The target is a bacterial 3'-5' exonuclease, or one domain of it, an enzyme that trims nucleotides from the end of a nucleic acid strand. Its binding site combines a long loop, a hydrophobic patch and a group of basic side chains.

Target sequence: MRYLLVDLEATCWEERGYSASKMEIIEIGAVMLATAPGPIEAEFDSFVRPLENPILSEFCTRLTGIRQEDVDSAAPFPAAFDRFIAWAGAEPYTICSWGQYDLKQFEVEFKRHGMQRPRSFGGHINVKRAYCESKGIKLCGMKRALEIAGLPLEGSHHRGIDDARNIARLAVLILPEIEARISNTESS

Starting design, a 64-residue minibinder: MLFEKALEILKENEHDVSALVEFIKENKVDKSIVKSAVAEYAGGDDFTYYYVMNDLYEKLPDYF

Backbone model:
Amino acid sequence: MRYLLVDLEATCWEERGYSASKMEIIEIGAVMLATAPGPIEAEFDSFVRPLENPILSEFCTRLTGIRQEDVDSAAPFPAAFDRFIAWAGAEPYTICSWGQYDLKQFEVEFKRHGMQRPRSFGGHINVKRAYCESKGIKLCGMKRALEIAGLPLEGSHHRGIDDARNIARLAVLILPEIEARISNTESS
Amino acid sequence: MLFEKALEILKENEHDVSALVEFIKENKVDKSIVKSAVAEYAGGDDFTYYYVMNDLYEKLPDYF
Repeated sequence: MRYLLVDLEATCWEERGYSASKMEIIEIGAVMLATAPGPIEAEFDSFVRPLENPILSEFCTRLTGIRQEDVDSAAPFPAAFDRFIAWAGAEPYTICSWGQYDLKQFEVEFKRHGMQRPRSFGGHINVKRAYCESKGIKLCGMKRALEIAGLPLEGSHHRGIDDARNIARLAVLILPEIEARISNTESS
Repeated sequence: MLFEKALEILKENEHDVSALVEFIKENKVDKSIVKSAVAEYAGGDDFTYYYVMNDLYEKLPDYF
């Protein structure tokens, strides 16, 4: 089973009035694991140009380090997503993310653009939940999980590709166990 | 207690606030308790905090 670890960055605000449905993806970061527990086979990183709210808030820029010029020169989501899917390939893979947010954000963009979920999107593993349950620790952010695991945070937190790489470093520790559990529970 | 239950609901539903909204309404949970539970759930991640809070603001516009 191939595992696609995804981290998305999106337009975001600390001001009131900007619910999840108003957010737009501005970076797709991903790594592909050909097998559990890896290694990383391939990486993808692309900025995306937001259309409904094209000007990044100061909060968003401060949080992600993504600059206005990065998104202004990028393709909008449909074109950026087509490149992402072409890179990932047609064979099915399980989407892995730290929590449910990234998959929900894809669905928001699919709805905004009248797009369909790709057939290559097989299942989804919430790595946050799977990892924390496996290690017997409280649910926590990726940065905290790295600290507990004794692993350094590499790169810049809240940059999609760096976060995807860090999530993969945690995921490889538990994916073989998760894969075994999924195989047993699917026999119904 | 209301704080622990709110936090439990956040953990079970992650970034989906629907169940938390119902809990807040039914128990008239104080806004400071809600913010504290969201802050604890976020674990110091400002993105997670404001993401959840903005959905709560939308669904409970007069509560906060």

The binder's helix 4 lies along the target's C12–A20 loop and the patch around target M23, F59, L63 and Y101. The end of binder helix 1 and the loop after it face target K128 and R129.

All structures and outcomes here come from computation, with nothing measured in an assay. Substitutions are always in the binder, and each design is compared with the baseline, the best design so far.

## Design 1: positions 45 and 64

Is binding worse or better with D45E and F64L?

Prediction: Much worse. In the baseline, binder D45 hydrogen-bonds to target H158, and binder F64 only grazes target R16. The variant cannot be placed reliably on the target, so its contacts offer no explanation.

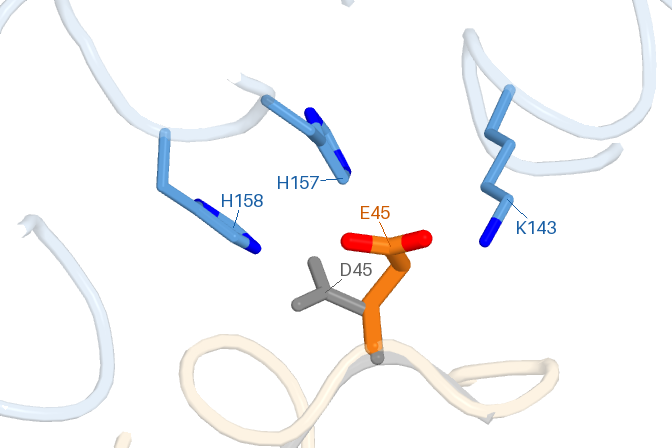
D45E, laid onto the earlier pose near target K143, H157 and H158, with the old side chain gray, the new one orange and target residues blue. In every panel, a dashed line is a polar contact in that particular model; the discussion ignores those that don't recur across predictions.

## Design 2: positions 43 and 55

What do G43D and D55E mean for target engagement?

Prediction: Probably stronger engagement. Binder E55, in helix 4, keeps the hydrogen bond to the backbone of target A20 and now also rests against that residue, perhaps thanks to its extra methylene. Loop residue D43 brushes target C140, where glycine made no steady contact. Either could help, and both enter the baseline.

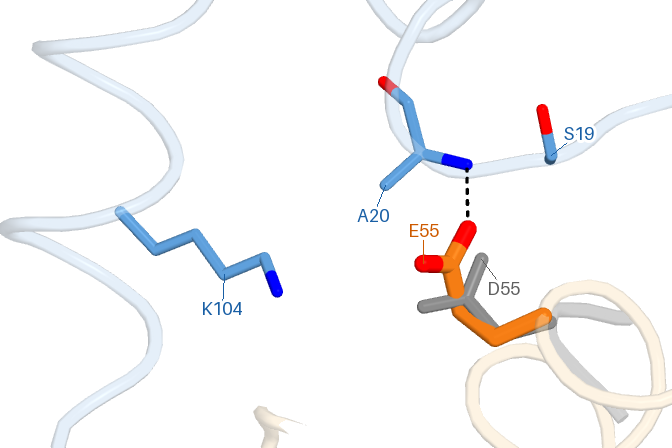
D55E beside target S19, A20 and K104.

## Design 3: positions 12 and 55

Is the variant with E12L and E55D a stronger binder than the baseline?

Prediction: No, far weaker. Binder position 12 skims target R129 before and after, and D55 retains both kinds of contact with target A20. Losing an acid near an arginine may cost something, but the contacts do not explain so large a drop.

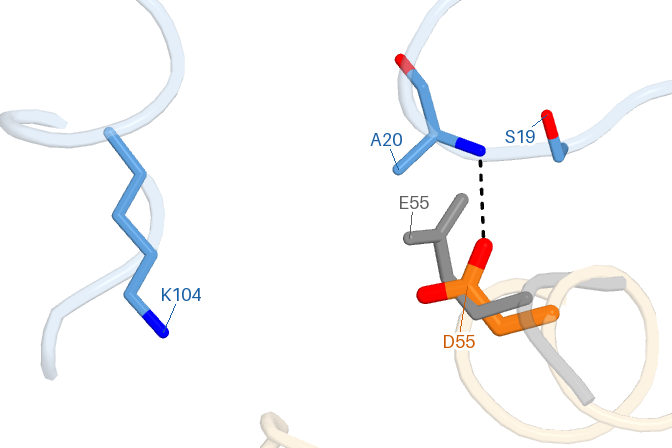
E55D beside target S19, A20 and K104.

## Design 4: positions 11 and 46

If the baseline acquires K11Q and D46E, which way does binding move?

Prediction: Upward, most likely. Binder E46 still lies against target F59, and its longer side chain reaches a salt bridge with target R62. Binder Q11 keeps its backbone hydrogen bond to target R129 but leaves target L139. The new bridge and the removal of a positive charge near basic residues are both plausible causes. Both substitutions are carried forward.

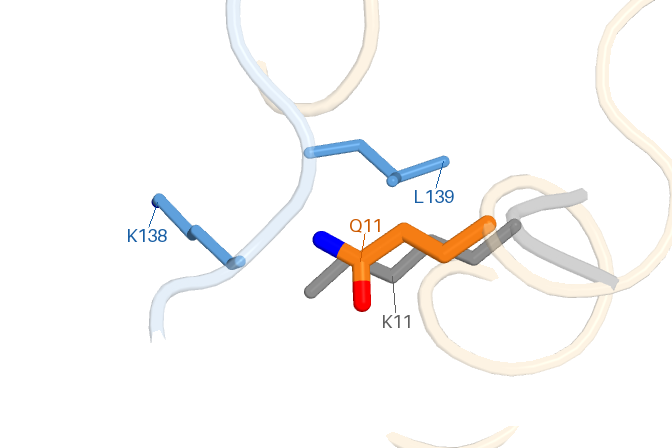
K11Q near target K138 and L139.

## Design 5: positions 12 and 54

How does binding shift, if at all, with E12D and N54K?

Prediction: It shifts sharply downward. Binder N54 hydrogen-bonds to the backbone of target E15, G17 and Y18, whereas K54 merely lies against target A20. Binder D12 trades a backbone bond to target R129 for a salt bridge with target K138, and the pose moves. Lysine probably cannot replace an amide that both donates and accepts hydrogen bonds.

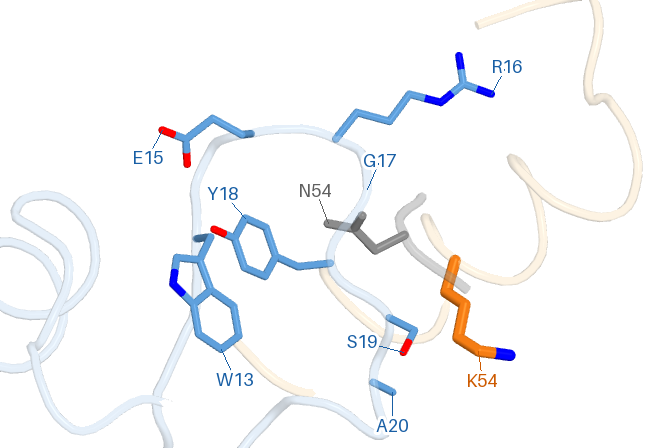
N54K against target W13 and E15 through A20.

## Design 6: positions 43, 47 and 57

What do D43I, F47I and Y57F do to affinity?

Prediction: They lower it greatly. Binder I43 forfeits the salt bridge that D43 makes with target R144 in the current baseline. Binder I47 keeps target C12 and L63 but exchanges M23 and Y101 for F59 and H158, suggesting that a branched side chain fills the patch differently from a ring. Binder F57 still leans on target R16.

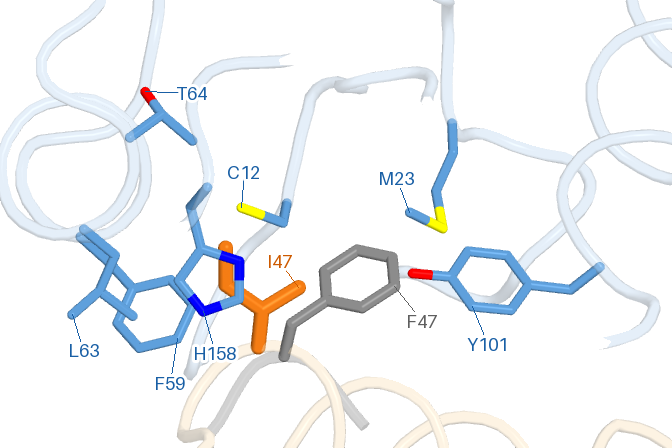
F47I among target C12, M23, F59, L63, T64, Y101 and H158.

## Design 7: positions 15 and 54

Does binding get worse or better with H15F and N54H?

Prediction: Much worse. Binder F15 spreads from target Y101 onto Q100 and K104, but neighbouring binder E14 loses its bonds to target Q100 and K128. Binder H54 bonds to the backbone of target W13 and Y18, giving up E15 and G17. The bulkier rings may disturb both polar networks.

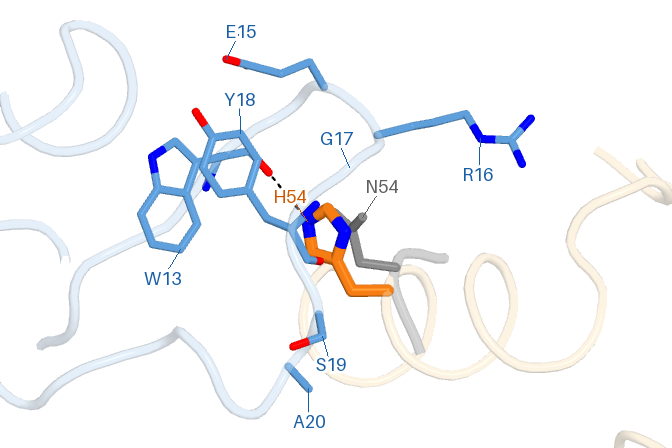
N54H against target W13 and E15 through A20.

## Design 8: positions 14, 46 and 50

What follows for target engagement from E14Q, E46D and Y50I?

Prediction: Probably much weaker engagement. Neutral binder Q14 still hydrogen-bonds to target N126 but cannot form salt bridges with target K128 and R129. The shorter binder D46 loses target R62, and binder I50 leaves target E14 for C12 and M23 as the pose moves. The lost charge pairs are a likely cause, though no substitution is isolated.

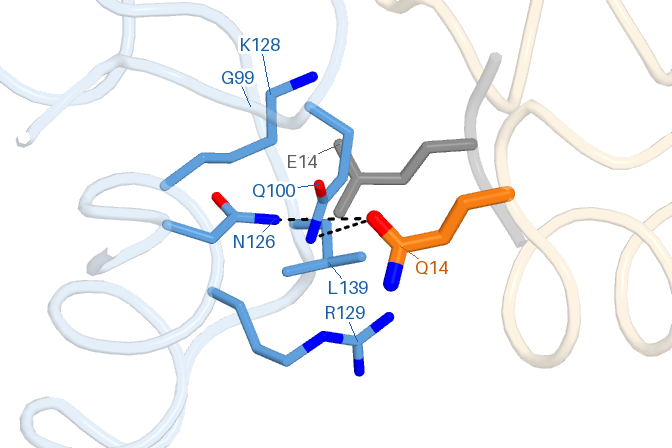
E14Q among target G99, Q100, N126, K128, R129 and L139.

## Design 9: positions 41 and 57

Do Y41N and Y57I make a stronger binder than the baseline?

Prediction: No, a far weaker one. Binder N41, in helix 3, gains a hydrogen bond to target Y101, but binder I57 loses the tyrosine's contact with target R16. The pose changes, and binder E46 parts from target F59 and R62. An aromatic face against the arginine may help hold helix 4 in place.

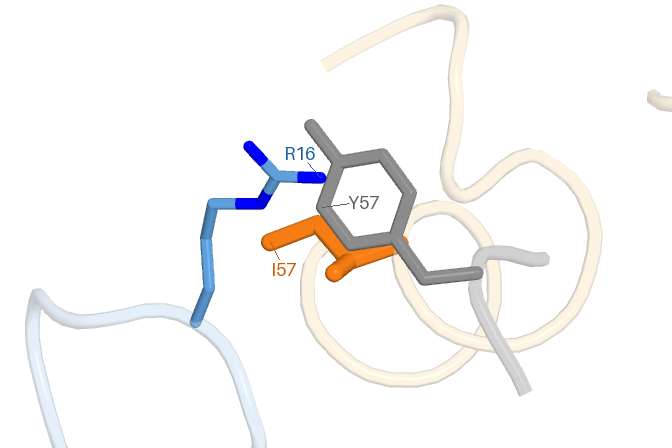
Y57I near target R16.

## Design 10: positions 11 and 16

Suppose the baseline takes on Q11F and D16W: where does binding go?

Prediction: Downward, most likely. Binder F11 settles against target K138 and L139 but loses the backbone bond to target R129, while binder W16 finds no steady partner. Binder E14 also loses its bonds to target Q100, N126 and K128, which may outweigh the added hydrophobic contact.

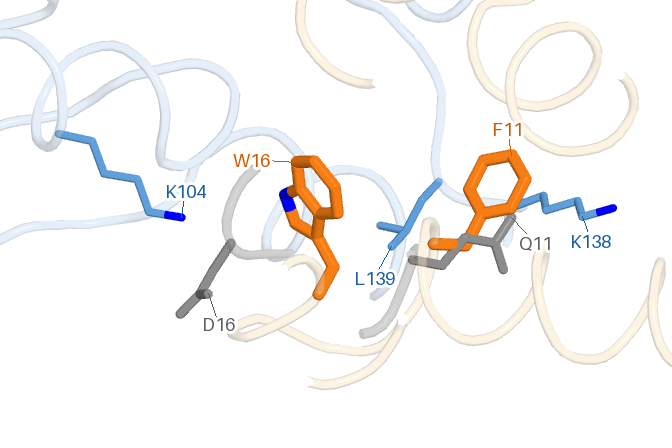
Q11F and D16W with target K104, K138 and L139.

## Design 11: positions 14, 41 and 55

Can you tell how binding shifts with E14R, Y41L and E55S?

Prediction: It shifts far downward. Binder R14 puts a positive charge beside target K128, where glutamate made salt bridges and hydrogen bonds. Binder S55 no longer reaches target A20, and L41 has no steady contact. Repulsion is a reasonable suspect, although these losses come together.

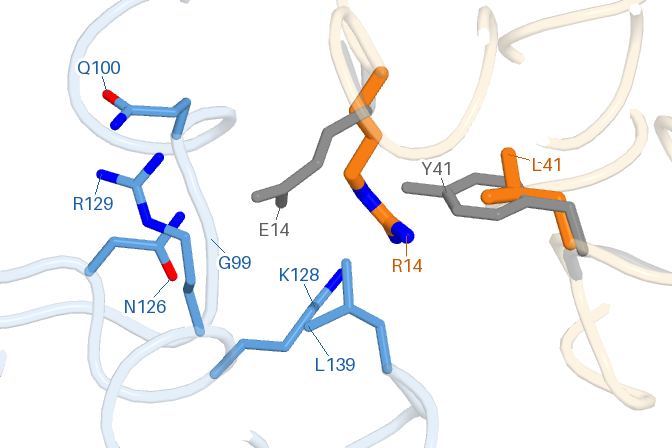
E14R and Y41L with target G99, Q100, N126, K128, R129 and L139.

## Design 12: positions 15 and 54

What happens to affinity with H15A and N54Q?

Prediction: It stays about the same. Binder Q54 preserves the asparagine's backbone bonds and adds target W13, while binder A15 touches target Y101 and K104. Losses elsewhere, including binder F47 against target Y101, may offset the gain. Neither substitution is kept.

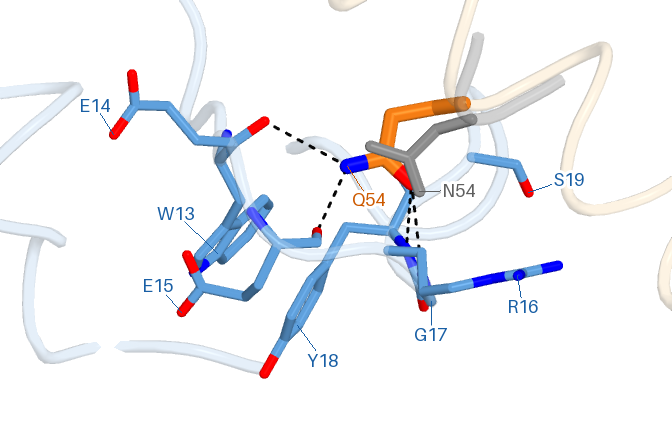
N54Q along target W13 through S19.

## Design 13: positions 11 and 50

Is binding worse or better after Q11A and Y50K?

Prediction: Much worse. Binder A11 retains the backbone bond to target R129. Binder K50 still contacts target E14 and F59 and even bonds to that glutamate's backbone, though binder N54 loses target E15. A flexible, charged chain may cover F59 less well than a ring, but the contacts hardly account for the size of the drop.

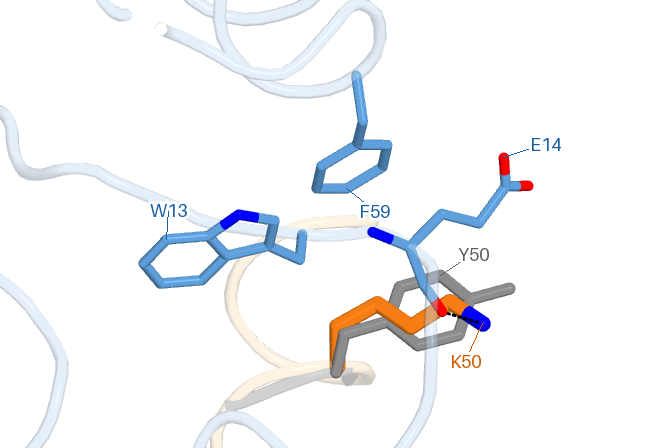
Y50K beside target W13, E14 and F59.

## Design 14: positions 41 and 55

How do Y41Q and E55V affect target engagement?

Prediction: Probably much weaker engagement. Valine has no polar side-chain group, so binder V55 loses the hydrogen bond to the backbone of target A20. Binder Q41 gives up a glancing contact with target K128. The missing bond is the more visible loss, but the tyrosine could also support the binder's own fold.

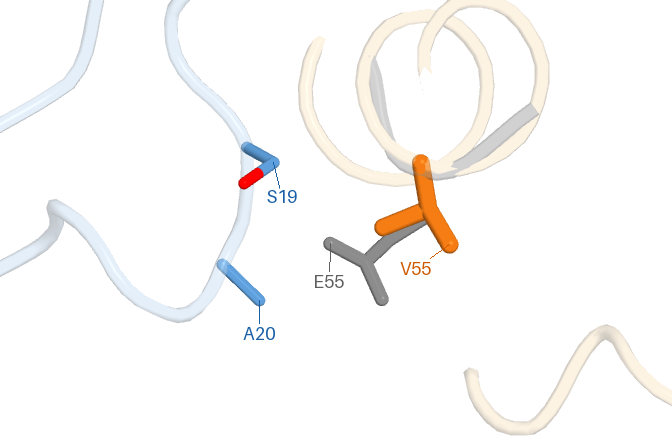
E55V near target S19 and A20.

## Design 15: positions 15, 28 and 54

Does the variant with H15V, K28N and N54Q bind more strongly than the baseline?

Prediction: Yes, more strongly. Binder Q54 bonds to the backbone of target W13, E15, G17 and Y18. Binder V15 contacts target K104 in place of Y101, and position 28 stays off the interface. Binder Q11 gains a hold on target L139, while binder E14 loses its bridge to target K128. Because N54Q with H15A gave no gain, the advantage seems to depend on V15, N28 or the combination. All three join the baseline.

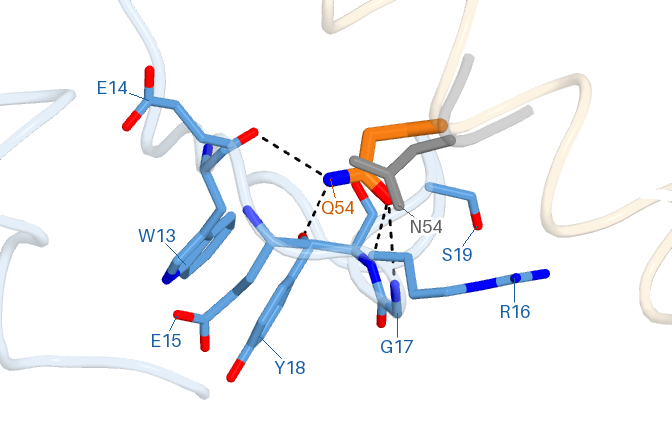
N54Q along target W13 through S19.

## Design 16: positions 1 and 58

If M1G and E58A are added to the baseline, which way does binding move?

Prediction: Probably nowhere; it stays about flat. Binder position 1 has no steady target contact either way. Binder A58 only skims target S19, which the glutamate lay against, so that contact appears to contribute little. The baseline stands.

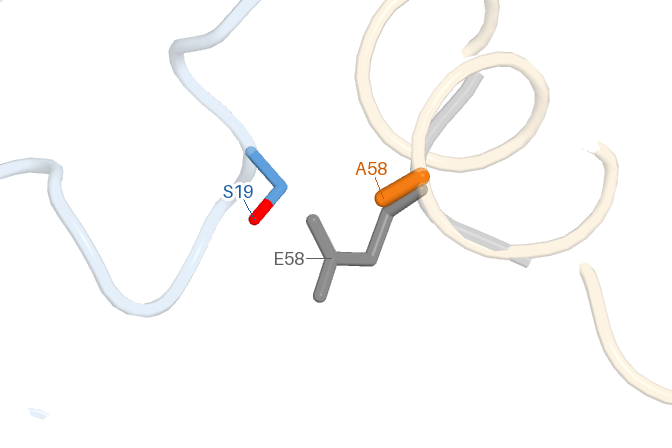
E58A beside target S19.

## Design 17: positions 13 and 43

Does binding shift with N13I and D43E, and in which direction?

Prediction: It shifts downward. Binder E43 keeps its charge but abandons the salt bridge with target R144 for contacts with target C140 and G141. Binder I13 loses faint contacts with target Q100 and R129, and binder Q11 and E14 both release target L139. An acid's length may matter as well as its charge.

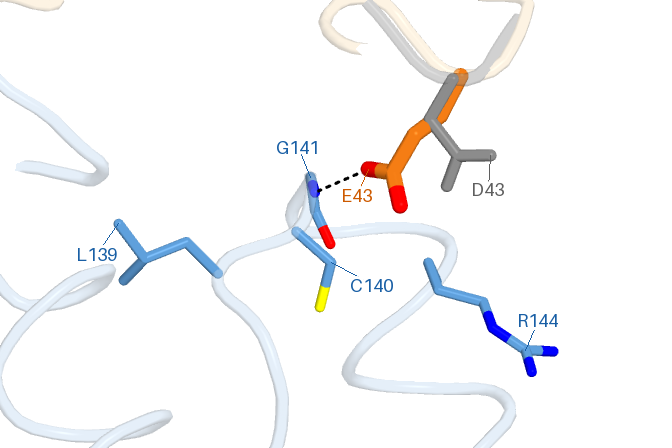
D43E near target L139, C140, G141 and R144.

## Design 18: positions 47, 51 and 55

What effect do F47L, Y51A and E55Y have on affinity?

Prediction: They lower it greatly. Binder L47 loses target M23 and L63, and binder A51 loses target A20. Binder Y55 lies against target A20 and K104 without the backbone hydrogen bond, and binder E46 leaves target R62. The smaller side chains at 47 and 51 probably underfill the hydrophobic patch.

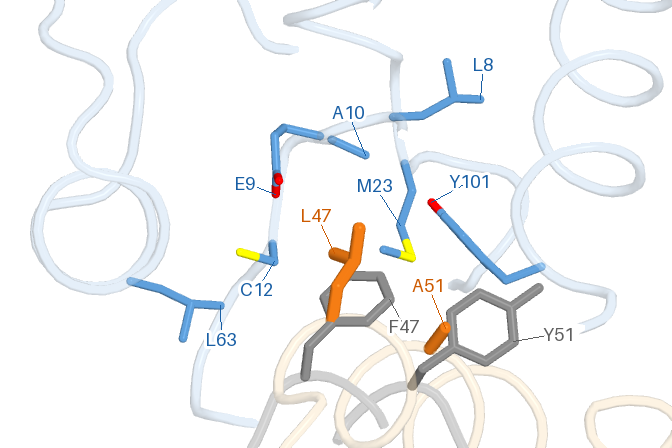
F47L and Y51A with target L8, E9, A10, C12, M23, L63 and Y101.

## What the target wants

The best design overall is design 15, which carries K11Q, H15V, K28N, G43D, D46E, N54Q and D55E. It is predicted to bind far better than the start, with a confidently modelled interface.

Final sequence: MLFEKALEILQENEVDVSALVEFIKENNVDKSIVKSAVAEYADGDEFTYYYVMQELYEKLPDYF

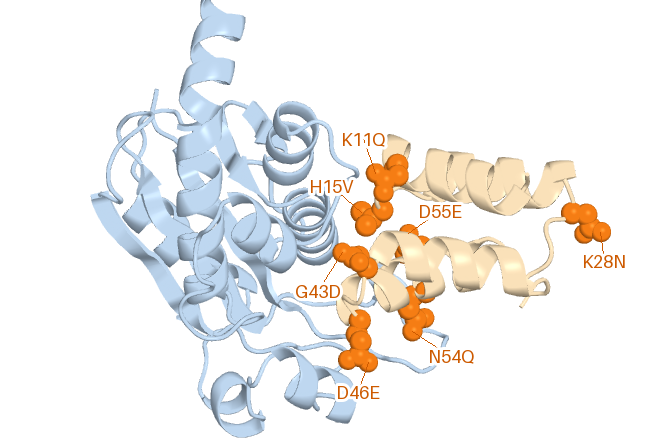
The final complex, with the target pale blue, the binder pale orange and side chains that differ from the start as orange spheres.

Since substitutions always come in groups, preferences at single positions are inferences. The predictions favor an aromatic face on binder helix 4: F47 and Y51 against target M23 and Y101, Y50 against target F59, and Y57 against target R16. Along the target's loop they favor an amide at binder 54, glutamine or asparagine, and glutamate at 55 to bond with the backbone of target A20.

Around this core, they favor acids that reach the target's arginines: binder E14 for R129, D43 for R144 and E46 for R62. Binder Q11 and V15 complete the edge beside target L139 and K104, while positions 1 and 58 appear tolerant.

The predictions disfavor designs that neutralize or reverse the charge at binder 14, replace the helix 4 rings with non-aromatic side chains, put lysine or histidine at 54, or remove the acid at 55. New contacts seldom seem to compensate when these interactions are lost.